# Substitutions in a nanobody designed against a DUF3284 protein

The target was a DUF3284 domain-containing protein from Atopostipes.

Target sequence: MEVVKKLNVPINYLFDVFEQSIQSDILAQTGKKLTEDEFTNFEYVKEFSKNNKATIHIEKYVRGQVYAYSTHTDKNTISVKYEVRSVDEQTSELRYSENIVSNGYLQKINDAFVGFIWGLLKKKRFKEMLNQIEQEYTG

Starting nanobody, numbered sequentially along the chain: QVQLQESGGGLVQPGGSLRLSCAASGSVAGILVTGWYRQPPGKQREWVATIFDDGDIIYADSVKGRFAISRDNAKNTVYLQMNDLKPEDTAVYYCNAITDDGDSWGQGTQVTVSS

Here is the predicted structure of the unmutated complex.
Amino acid sequence: MEVVKKLNVPINYLFDVFEQSIQSDILAQTGKKLTEDEFTNFEYVKEFSKNNKATIHIEKYVRGQVYAYSTHTDKNTISVKYEVRSVDEQTSELRYSENIVSNGYLQKINDAFVGFIWGLLKKKRFKEMLNQIEQEYTG
Amino acid sequence: QVQLQESGGGLVQPGGSLRLSCAASGSVAGILVTGWYRQPPGKQREWVATIFDDGDIIYADSVKGRFAISRDNAKNTVYLQMNDLKPEDTAVYYCNAITDDGDSWGQGTQVTVSS
Repeated sequence: MEVVKKLNVPINYLFDVFEQSIQSDILAQTGKKLTEDEFTNFEYVKEFSKNNKATIHIEKYVRGQVYAYSTHTDKNTISVKYEVRSVDEQTSELRYSENIVSNGYLQKINDAFVGFIWGLLKKKRFKEMLNQIEQEYTG
Repeated sequence: QVQLQESGGGLVQPGGSLRLSCAASGSVAGILVTGWYRQPPGKQREWVATIFDDGDIIYADSVKGRFAISRDNAKNTVYLQMNDLKPEDTAVYYCNAITDDGDSWGQGTQVTVSS
């Protein structure tokens, strides 16, 4: 799945949102308080619910350029990448990429048309999240 | 877990109309997308129409302008209104619901368009 969207926010605002999200998650799951220069290659276990855990590995974090991570479970690996560039001082372009190596969930959806519809739903939900981030910008 | 039951199929002449129902039970709050699919005799199952949880709707080109999908949230039921039916619309019609955990299919309802 891939989504490209322009956001009417500065690129630093987007990375402030990423940083706060990552720091909050790592603190909640590990008790550690990291700085941005410690994110790349950091690995931690995240508990989504009782007995539903995944290993998160931050593949790369470069403020103003990229945030990439992978999620590892018993059956699959999901790789996520945010690639961001500044369009101008108040506008950014974000490219979201997602790749699933071991198709645990998509294997349960065997029909190609149902899988396509699932992809459309994921895109709609992700775009709605980006719109909310943009609307919360007060700059 | 979601269970789906289709109804409303039958025999109809060309140009006629039918309304199919897909009633959902079980963990219905988890349904994100509901769609209609059909399997013509001896052919692969094909997509017909989809309604998303936000109310957006999409149709296959072969049914645009003739079929209408709708939802009644109070009854947990999705409908397919089929108008101007043609012999090529003959198929077993299935509904499918997508949740966070996967998808569920109904048992199917037969639609036969024949003079």

All structures and binding changes here were predicted computationally, not measured in the lab.

## Trial 1: Leu52, Leu98 and Gly101

With leucine in place of Phe52, leucine in place of Ile98 and glycine in place of Asp101, the binder ranked far lower than the starting design. It had no reliable pose. Its Phe52, in CDR2, had packed against the target's helical residues Ile117, Leu120, Leu121 and Lys124, and its Ile98, in CDR3, against Val114, Ile117 and Trp118. Reshaping both may have spoiled a hydrophobic fit. The starting design remained the current lead.

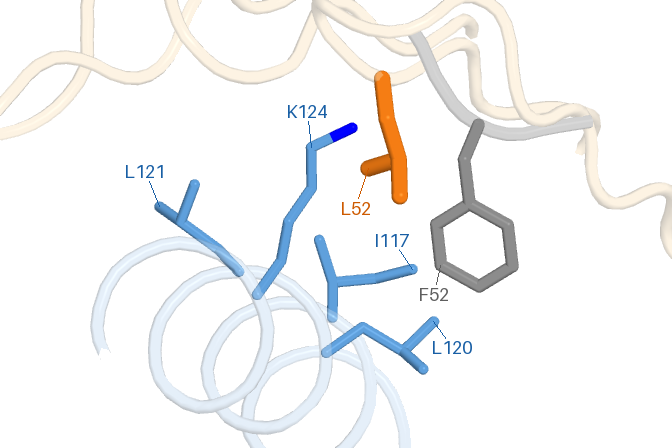
Leucine in place of Phe52 near target Ile117, Leu120, Leu121 and Lys124, with the old side chain gray, the new one orange and the target's residues blue. Throughout, dashed lines are the polar contacts of just the one model drawn; the text goes by what most predictions agree on, which may be fewer bonds.

## Trial 2: Ala33, Pro56 and Glu103

Alanine in place of Val33, proline in place of Asp56 and glutamate in place of Asp103 had a strongly negative predicted effect. The complex could not be modelled with confidence. Alanine offered less surface for target Ile117 and Leu121, and proline could not keep the salt bridge to target Lys124; either might have mattered.

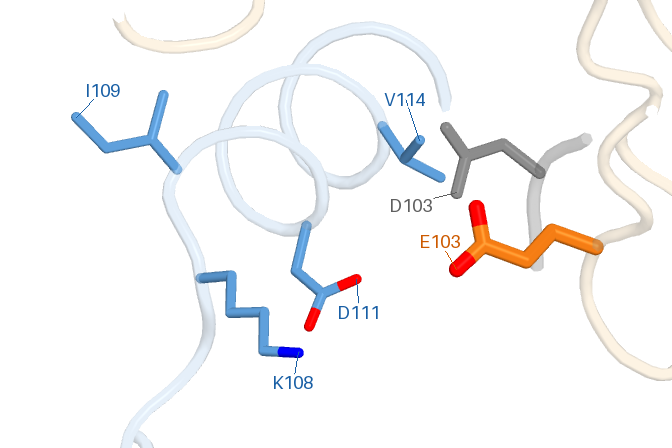
Glutamate in place of Asp103 near target Lys108, Ile109, Asp111 and Val114.

## Trial 3: Gln32, Leu101 and Glu102

With glutamine in place of Leu32, leucine in place of Asp101 and glutamate in place of Gly102, predicted affinity rose sharply, and the variant became the current lead.

Binder positions 101 and 102 had hardly touched the target. In a shifted pose, Leu101 packed against target Phe48, Asn52, Ala54 and Thr73, a largely strand-based patch, and made a backbone hydrogen bond to Asn76. Glu102 lay against target Lys75. In CDR1, Gln32 kept the contact with target Leu121 and added a hydrogen bond to Arg125. Burying leucine is generally easier than burying charged aspartate, so this second foothold plausibly outweighed some lost packing around target Ile109, Asp111 and Val114, although no substitution was tested alone.

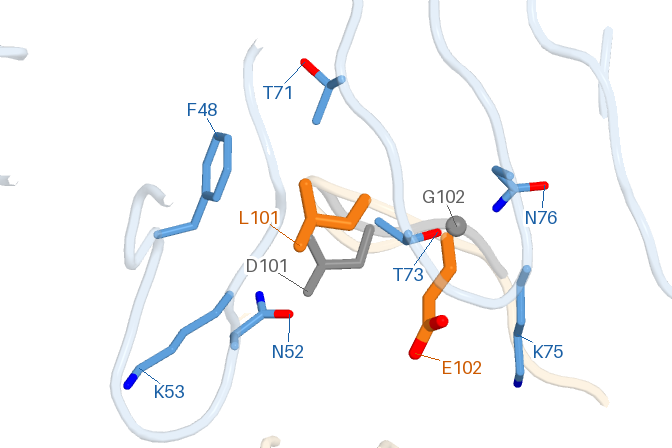
Leucine in place of Asp101 and glutamate in place of Gly102 near target Phe48, Thr73, Lys75 and Asn76, with the old binder laid onto the new pose.

## Trial 4: Ile33, Tyr56 and Asn103

Isoleucine in place of Val33, tyrosine in place of Asp56 and asparagine in place of Asp103 ranked far below the current lead, which was kept. No dependable pose emerged. Tyrosine removed a charge that had paired with target Lys124, a possible cause.

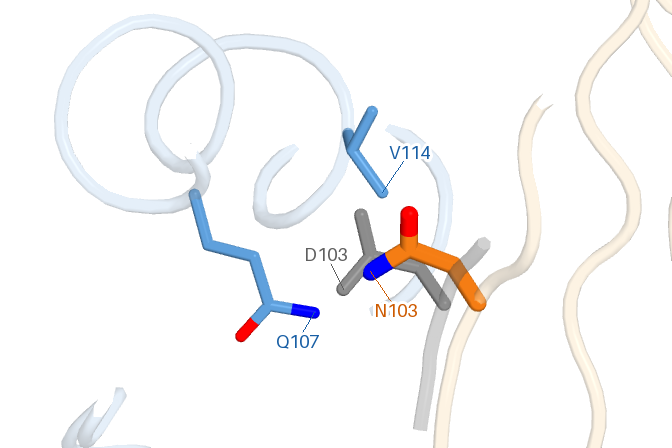
Asparagine in place of Asp103 near target Gln107 and Val114.

## Trial 5: Arg52, Asn54 and Ile104

Predicted affinity fell steeply with arginine in place of Phe52, asparagine in place of Asp54 and isoleucine in place of Ser104. The binder's placement became uncertain. Ser104 had made no steady contact, so the likelier causes were a positive charge facing target Leu120, Leu121 and Lys124, and the loss of an acidic partner for that lysine.

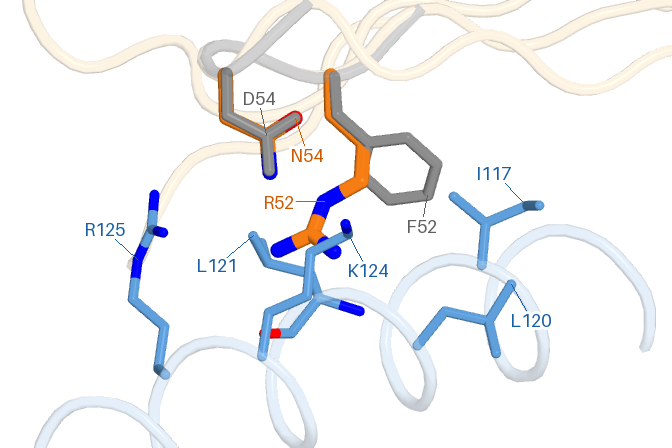
Arginine in place of Phe52 and asparagine in place of Asp54 near target Leu121, Lys124 and Arg125, overlaid on the earlier pose.

## Trial 6: Ser50, Tyr53 and Glu54

With serine in place of Thr50, tyrosine in place of Asp53 and glutamate in place of Asp54, the binder was predicted to bind more tightly. All three were carried into the current lead.

Tyr53 exchanged a salt bridge with target Arg125 for packing against Leu121, Lys124, Arg125 and Glu128, plus a hydrogen bond to Glu128. Tyrosine suits such a surface: its ring can lie on the carbon stems of charged residues while its hydroxyl meets a polar tip. Glu54 kept the salt bridge to target Lys124 and added packing, though it sat near the like-charged Glu128. Target Ile117 lost most contact with binder positions 50 and 52 but gained the framework's Trp47.

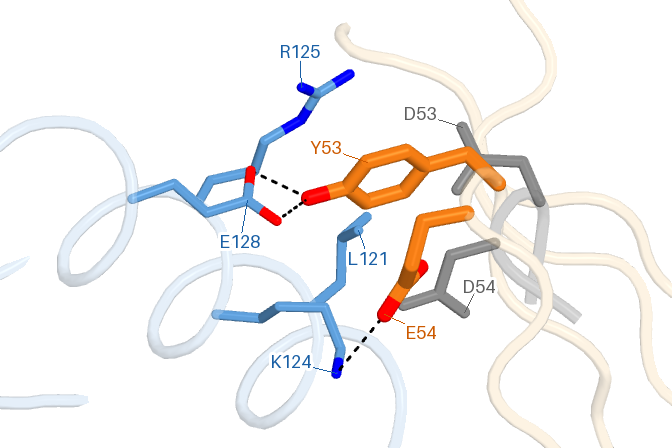
Tyrosine in place of Asp53 and glutamate in place of Asp54 near target Leu121, Lys124, Arg125 and Glu128.

## Trial 7: Ile33, Arg53 and Phe101

The predicted effect of isoleucine in place of Val33, arginine in place of Tyr53 and phenylalanine in place of Leu101 was strongly negative. Ile33 kept valine's contacts, but Arg53 made no steady ones, perhaps repelled by target Lys124 and Arg125. Phe101 still reached target Phe48 and Thr73 but traded Asn52 and Ala54 for Thr71 and Ile78. The current lead stood.

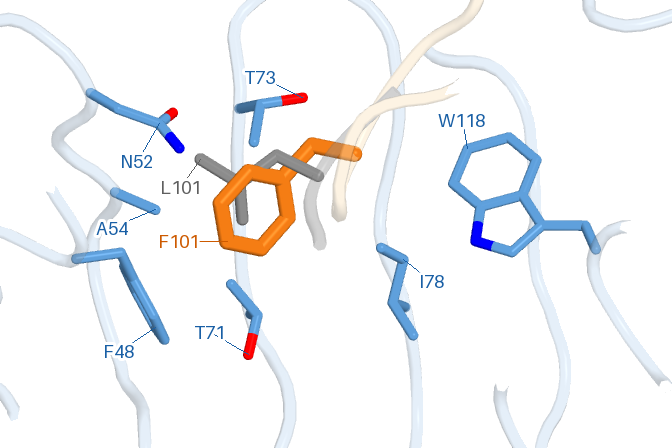
Phenylalanine in place of Leu101 near target Phe48, Thr71, Thr73 and Ile78.

## Trial 8: Ser56, Tyr100 and Val101

Carrying serine in place of Asp56, tyrosine in place of Asp100 and valine in place of Leu101, the binder ranked much lower. Binder positions 100 and 101 both left target Phe48, and Glu102 lost its salt bridge with target Lys75. Valine may have been too short to anchor the loop. Ser56 held target Lys124 by a hydrogen bond instead of a salt bridge.

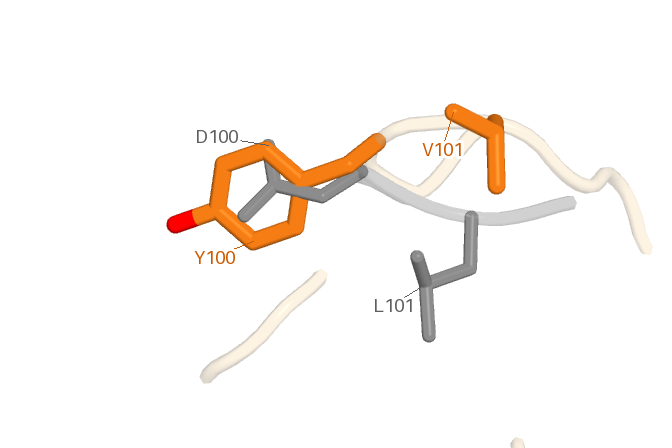
Valine in place of Leu101 and tyrosine in place of Asp100, with the old binder laid onto the new pose and no target residue close enough to draw.

## Trial 9: Asp53, Asn100 and Asn103

Aspartate in place of Tyr53, asparagine in place of Asp100 and asparagine in place of Asp103 lowered predicted affinity. The asparagines preserved packing on target Phe48 and Val114, respectively. Asp53 made no steady contact and binder Phe52 slipped off target Leu120, pointing to the missing tyrosine as the likely cause.

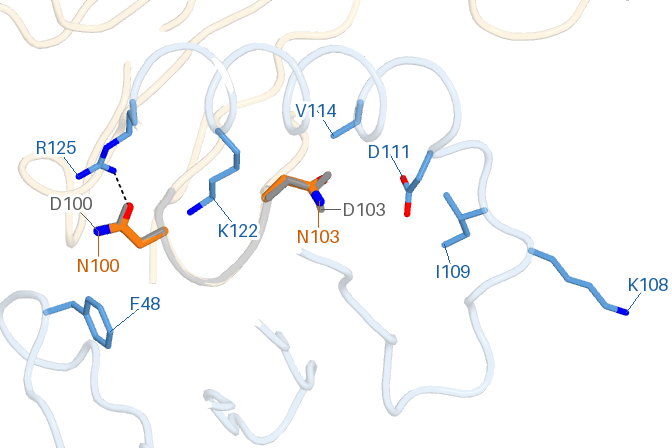
Asparagine in place of both Asp100 and Asp103 near target Phe48, Val114 and Arg125.

## Trial 10: Lys50, Lys58 and Met101

With lysine in place of Ser50, lysine in place of Ile58 and methionine in place of Leu101, the binder was predicted to bind far more weakly. No trustworthy pose was found. Both lysines replaced residues that grazed target Ile117, a hydrophobic spot probably ill-suited to long, charged side chains.

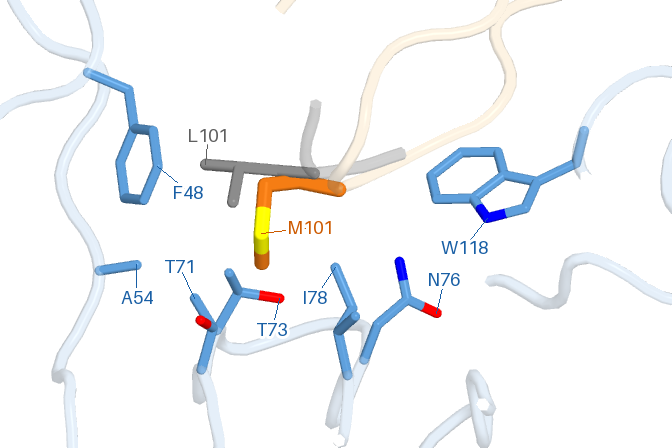
Methionine in place of Leu101 near target Phe48, Ala54, Thr73 and Asn76, overlaid on the earlier pose.

## Trial 11: Tyr32, Val52 and Ala98

Tyrosine in place of Gln32, valine in place of Phe52 and alanine in place of Ile98 ranked far lower. The model could not settle on a pose. Shrinking two hydrophobic side chains probably left too little to cover the target's helical face between Val114 and Lys124.

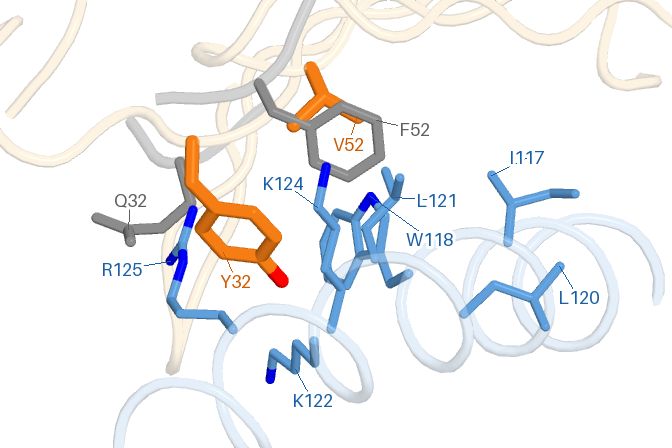
Tyrosine in place of Gln32 and valine in place of Phe52 near target Leu120, Leu121, Lys124 and Arg125.

## Trial 12: Asp54, Asp101 and Gly102

Aspartate in place of Glu54, aspartate in place of Leu101 and glycine in place of Glu102 brought a large fall in predicted affinity. All three restored starting residues. Asp54 matched glutamate's contacts, whereas Asp101 and Gly102 abandoned target Phe48 and Lys75 and merely brushed Lys108. This suggested that the CDR3 pair mattered, without separating its members.

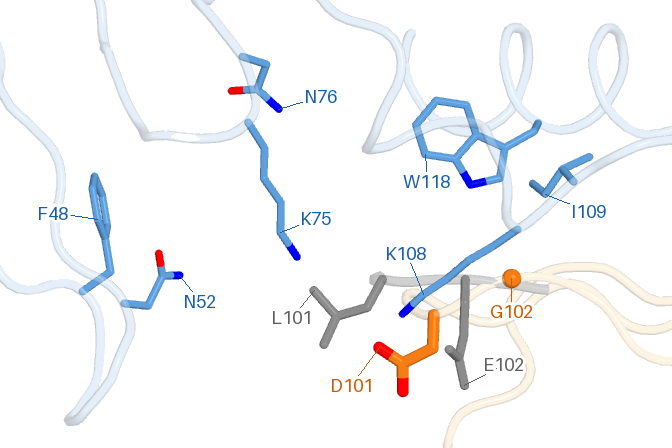
Aspartate in place of Leu101 and glycine in place of Glu102 near target Phe48, Lys75 and Lys108.

## Trial 13: Leu53, Val96 and Trp98

With leucine in place of Tyr53, valine in place of Asn96 and tryptophan in place of Ile98, the predicted effect was strongly negative. Leu53 only grazed target Arg125, suggesting that hydrophobicity alone could not replace tyrosine. Trp98 kept target Ile117 and Trp118 but lost Val114, and binder Glu54 switched its salt bridge from target Lys124 to Arg125.

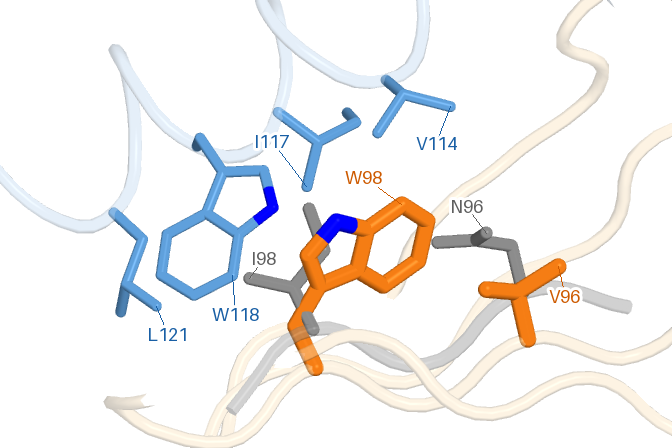
Tryptophan in place of Ile98 and valine in place of Asn96 near target Val114, Ile117, Trp118 and Leu121.

## Trial 14: Ala27, Trp52 and Gly102

A variant with alanine in place of Ser27, tryptophan in place of Phe52 and glycine in place of Glu102 ranked far below the current lead. Trp52 packed on target Leu121 and Arg125 but left Leu120 and Lys124. Binder Tyr53 lost most of its packing, perhaps displaced by the larger ring, and Gly102 gave up the salt bridge to target Lys75.

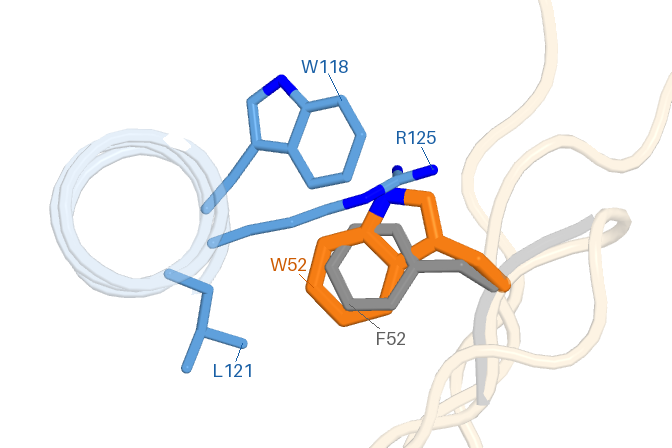
Tryptophan in place of Phe52 near target Trp118, Leu121 and Arg125, with the old binder laid onto the new pose.

## Trial 15: Arg50, Met52 and Asn103

Predicted affinity dropped sharply with arginine in place of Ser50, methionine in place of Phe52 and asparagine in place of Asp103. The pose was too uncertain to interpret. A bulky charge near target Ile117 and the loss of the ring against target Leu120 and Leu121 were plausible causes.

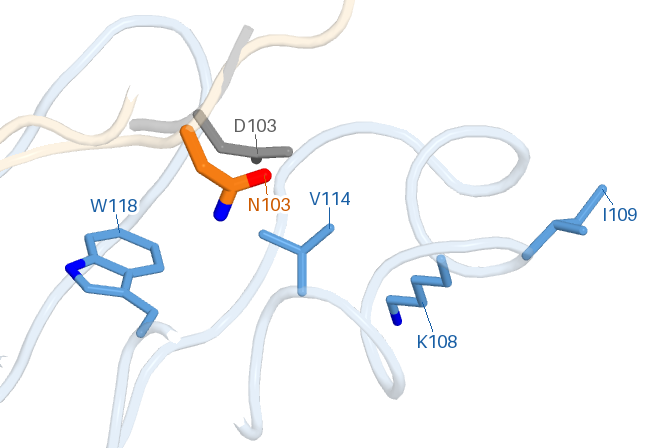
Asparagine in place of Asp103 near target Lys108, Ile109, Val114 and Trp118.

## Trial 16: Arg32, Leu52 and Ser56

Arginine in place of Gln32, leucine in place of Phe52 and serine in place of Asp56 gave a binder predicted to bind much more weakly, with no convincing pose. Besides removing the ring, they added a positive charge near target Arg125 and removed a negative one near Lys124, probably worsening the charge match.

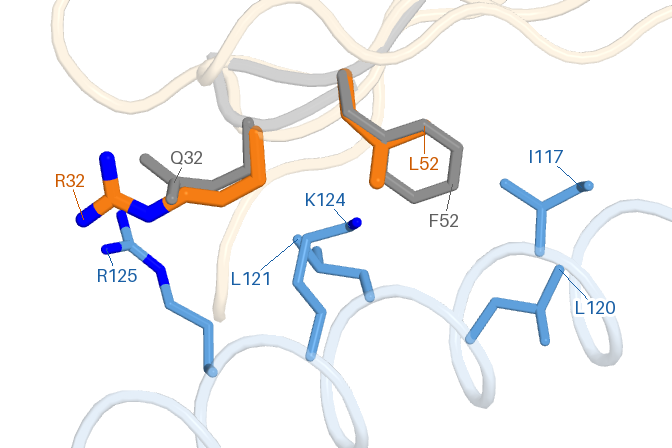
Leucine in place of Phe52 and arginine in place of Gln32 near target Leu121, Lys124 and Arg125, overlaid on the earlier pose.

## Trial 17: Tyr52, Gln100 and Ile101

With tyrosine in place of Phe52, glutamine in place of Asp100 and isoleucine in place of Leu101, the binder ranked far lower. It could not be placed reliably. An added hydroxyl near target Leu120 or altered branching near target Phe48 might have disturbed close fits, but the earlier contacts did not explain so large a drop.

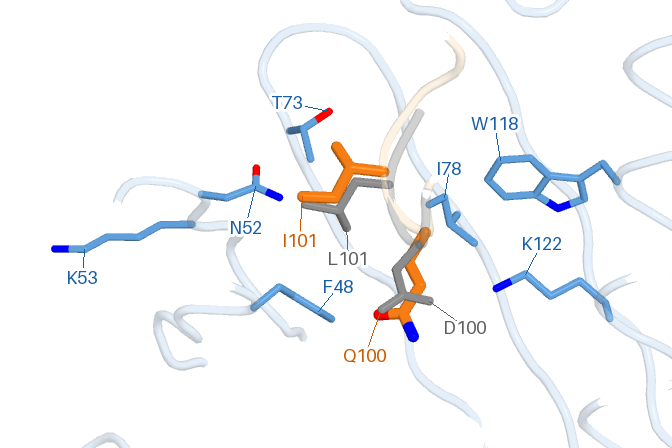
Isoleucine in place of Leu101 and glutamine in place of Asp100 near target Phe48, Asn52 and Thr73, overlaid on the earlier pose.

## What the target wants from a binder

The best design came from trial 6 and carried Gln32, Ser50, Tyr53, Glu54, Leu101 and Glu102. It ranked far higher than the start, with a moderately confident predicted interface.

Final sequence: QVQLQESGGGLVQPGGSLRLSCAASGSVAGIQVTGWYRQPPGKQREWVASIFYEGDIIYADSVKGRFAISRDNAKNTVYLQMNDLKPEDTAVYYCNAITDLEDSWGQGTQVTVSS

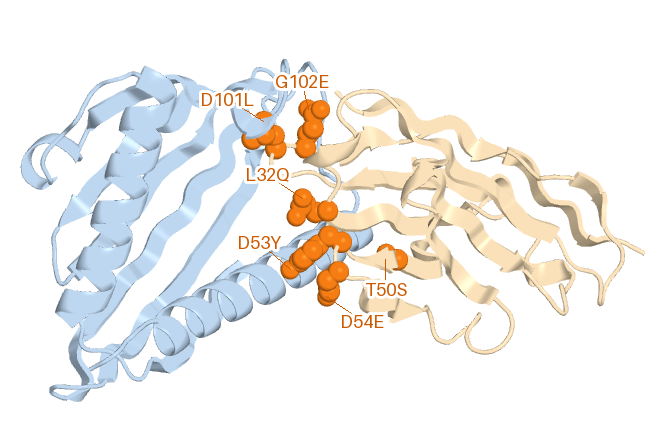
The final complex, with the target pale blue, the binder pale orange and side chains that differ from the start as orange spheres.

Because substitutions came in groups, preferences at single positions remain inferences. The predictions favored hydrophobic cover for the target's helical face from Phe113 to Leu121, supplied by the binder's Val33, Phe52 and Ile98 and its framework Tyr37, Trp47 and Trp105. For target Lys124, Arg125 and Glu128, they favored a binder with tyrosine at 53, acidic residues at 54 and 56, and hydrogen-bonding glutamine at 32. They also favored a second foothold, with binder Leu101 against the target's Phe48 patch and Glu102 paired with target Lys75.

The predictions argued against adding positive charge near target Ile117, Lys124 or Arg125, and against replacing the binder's Phe52, Tyr53, Ile98 or Leu101. Every variant that replaced one of these ranked lower, even when the new side chain was chemically similar.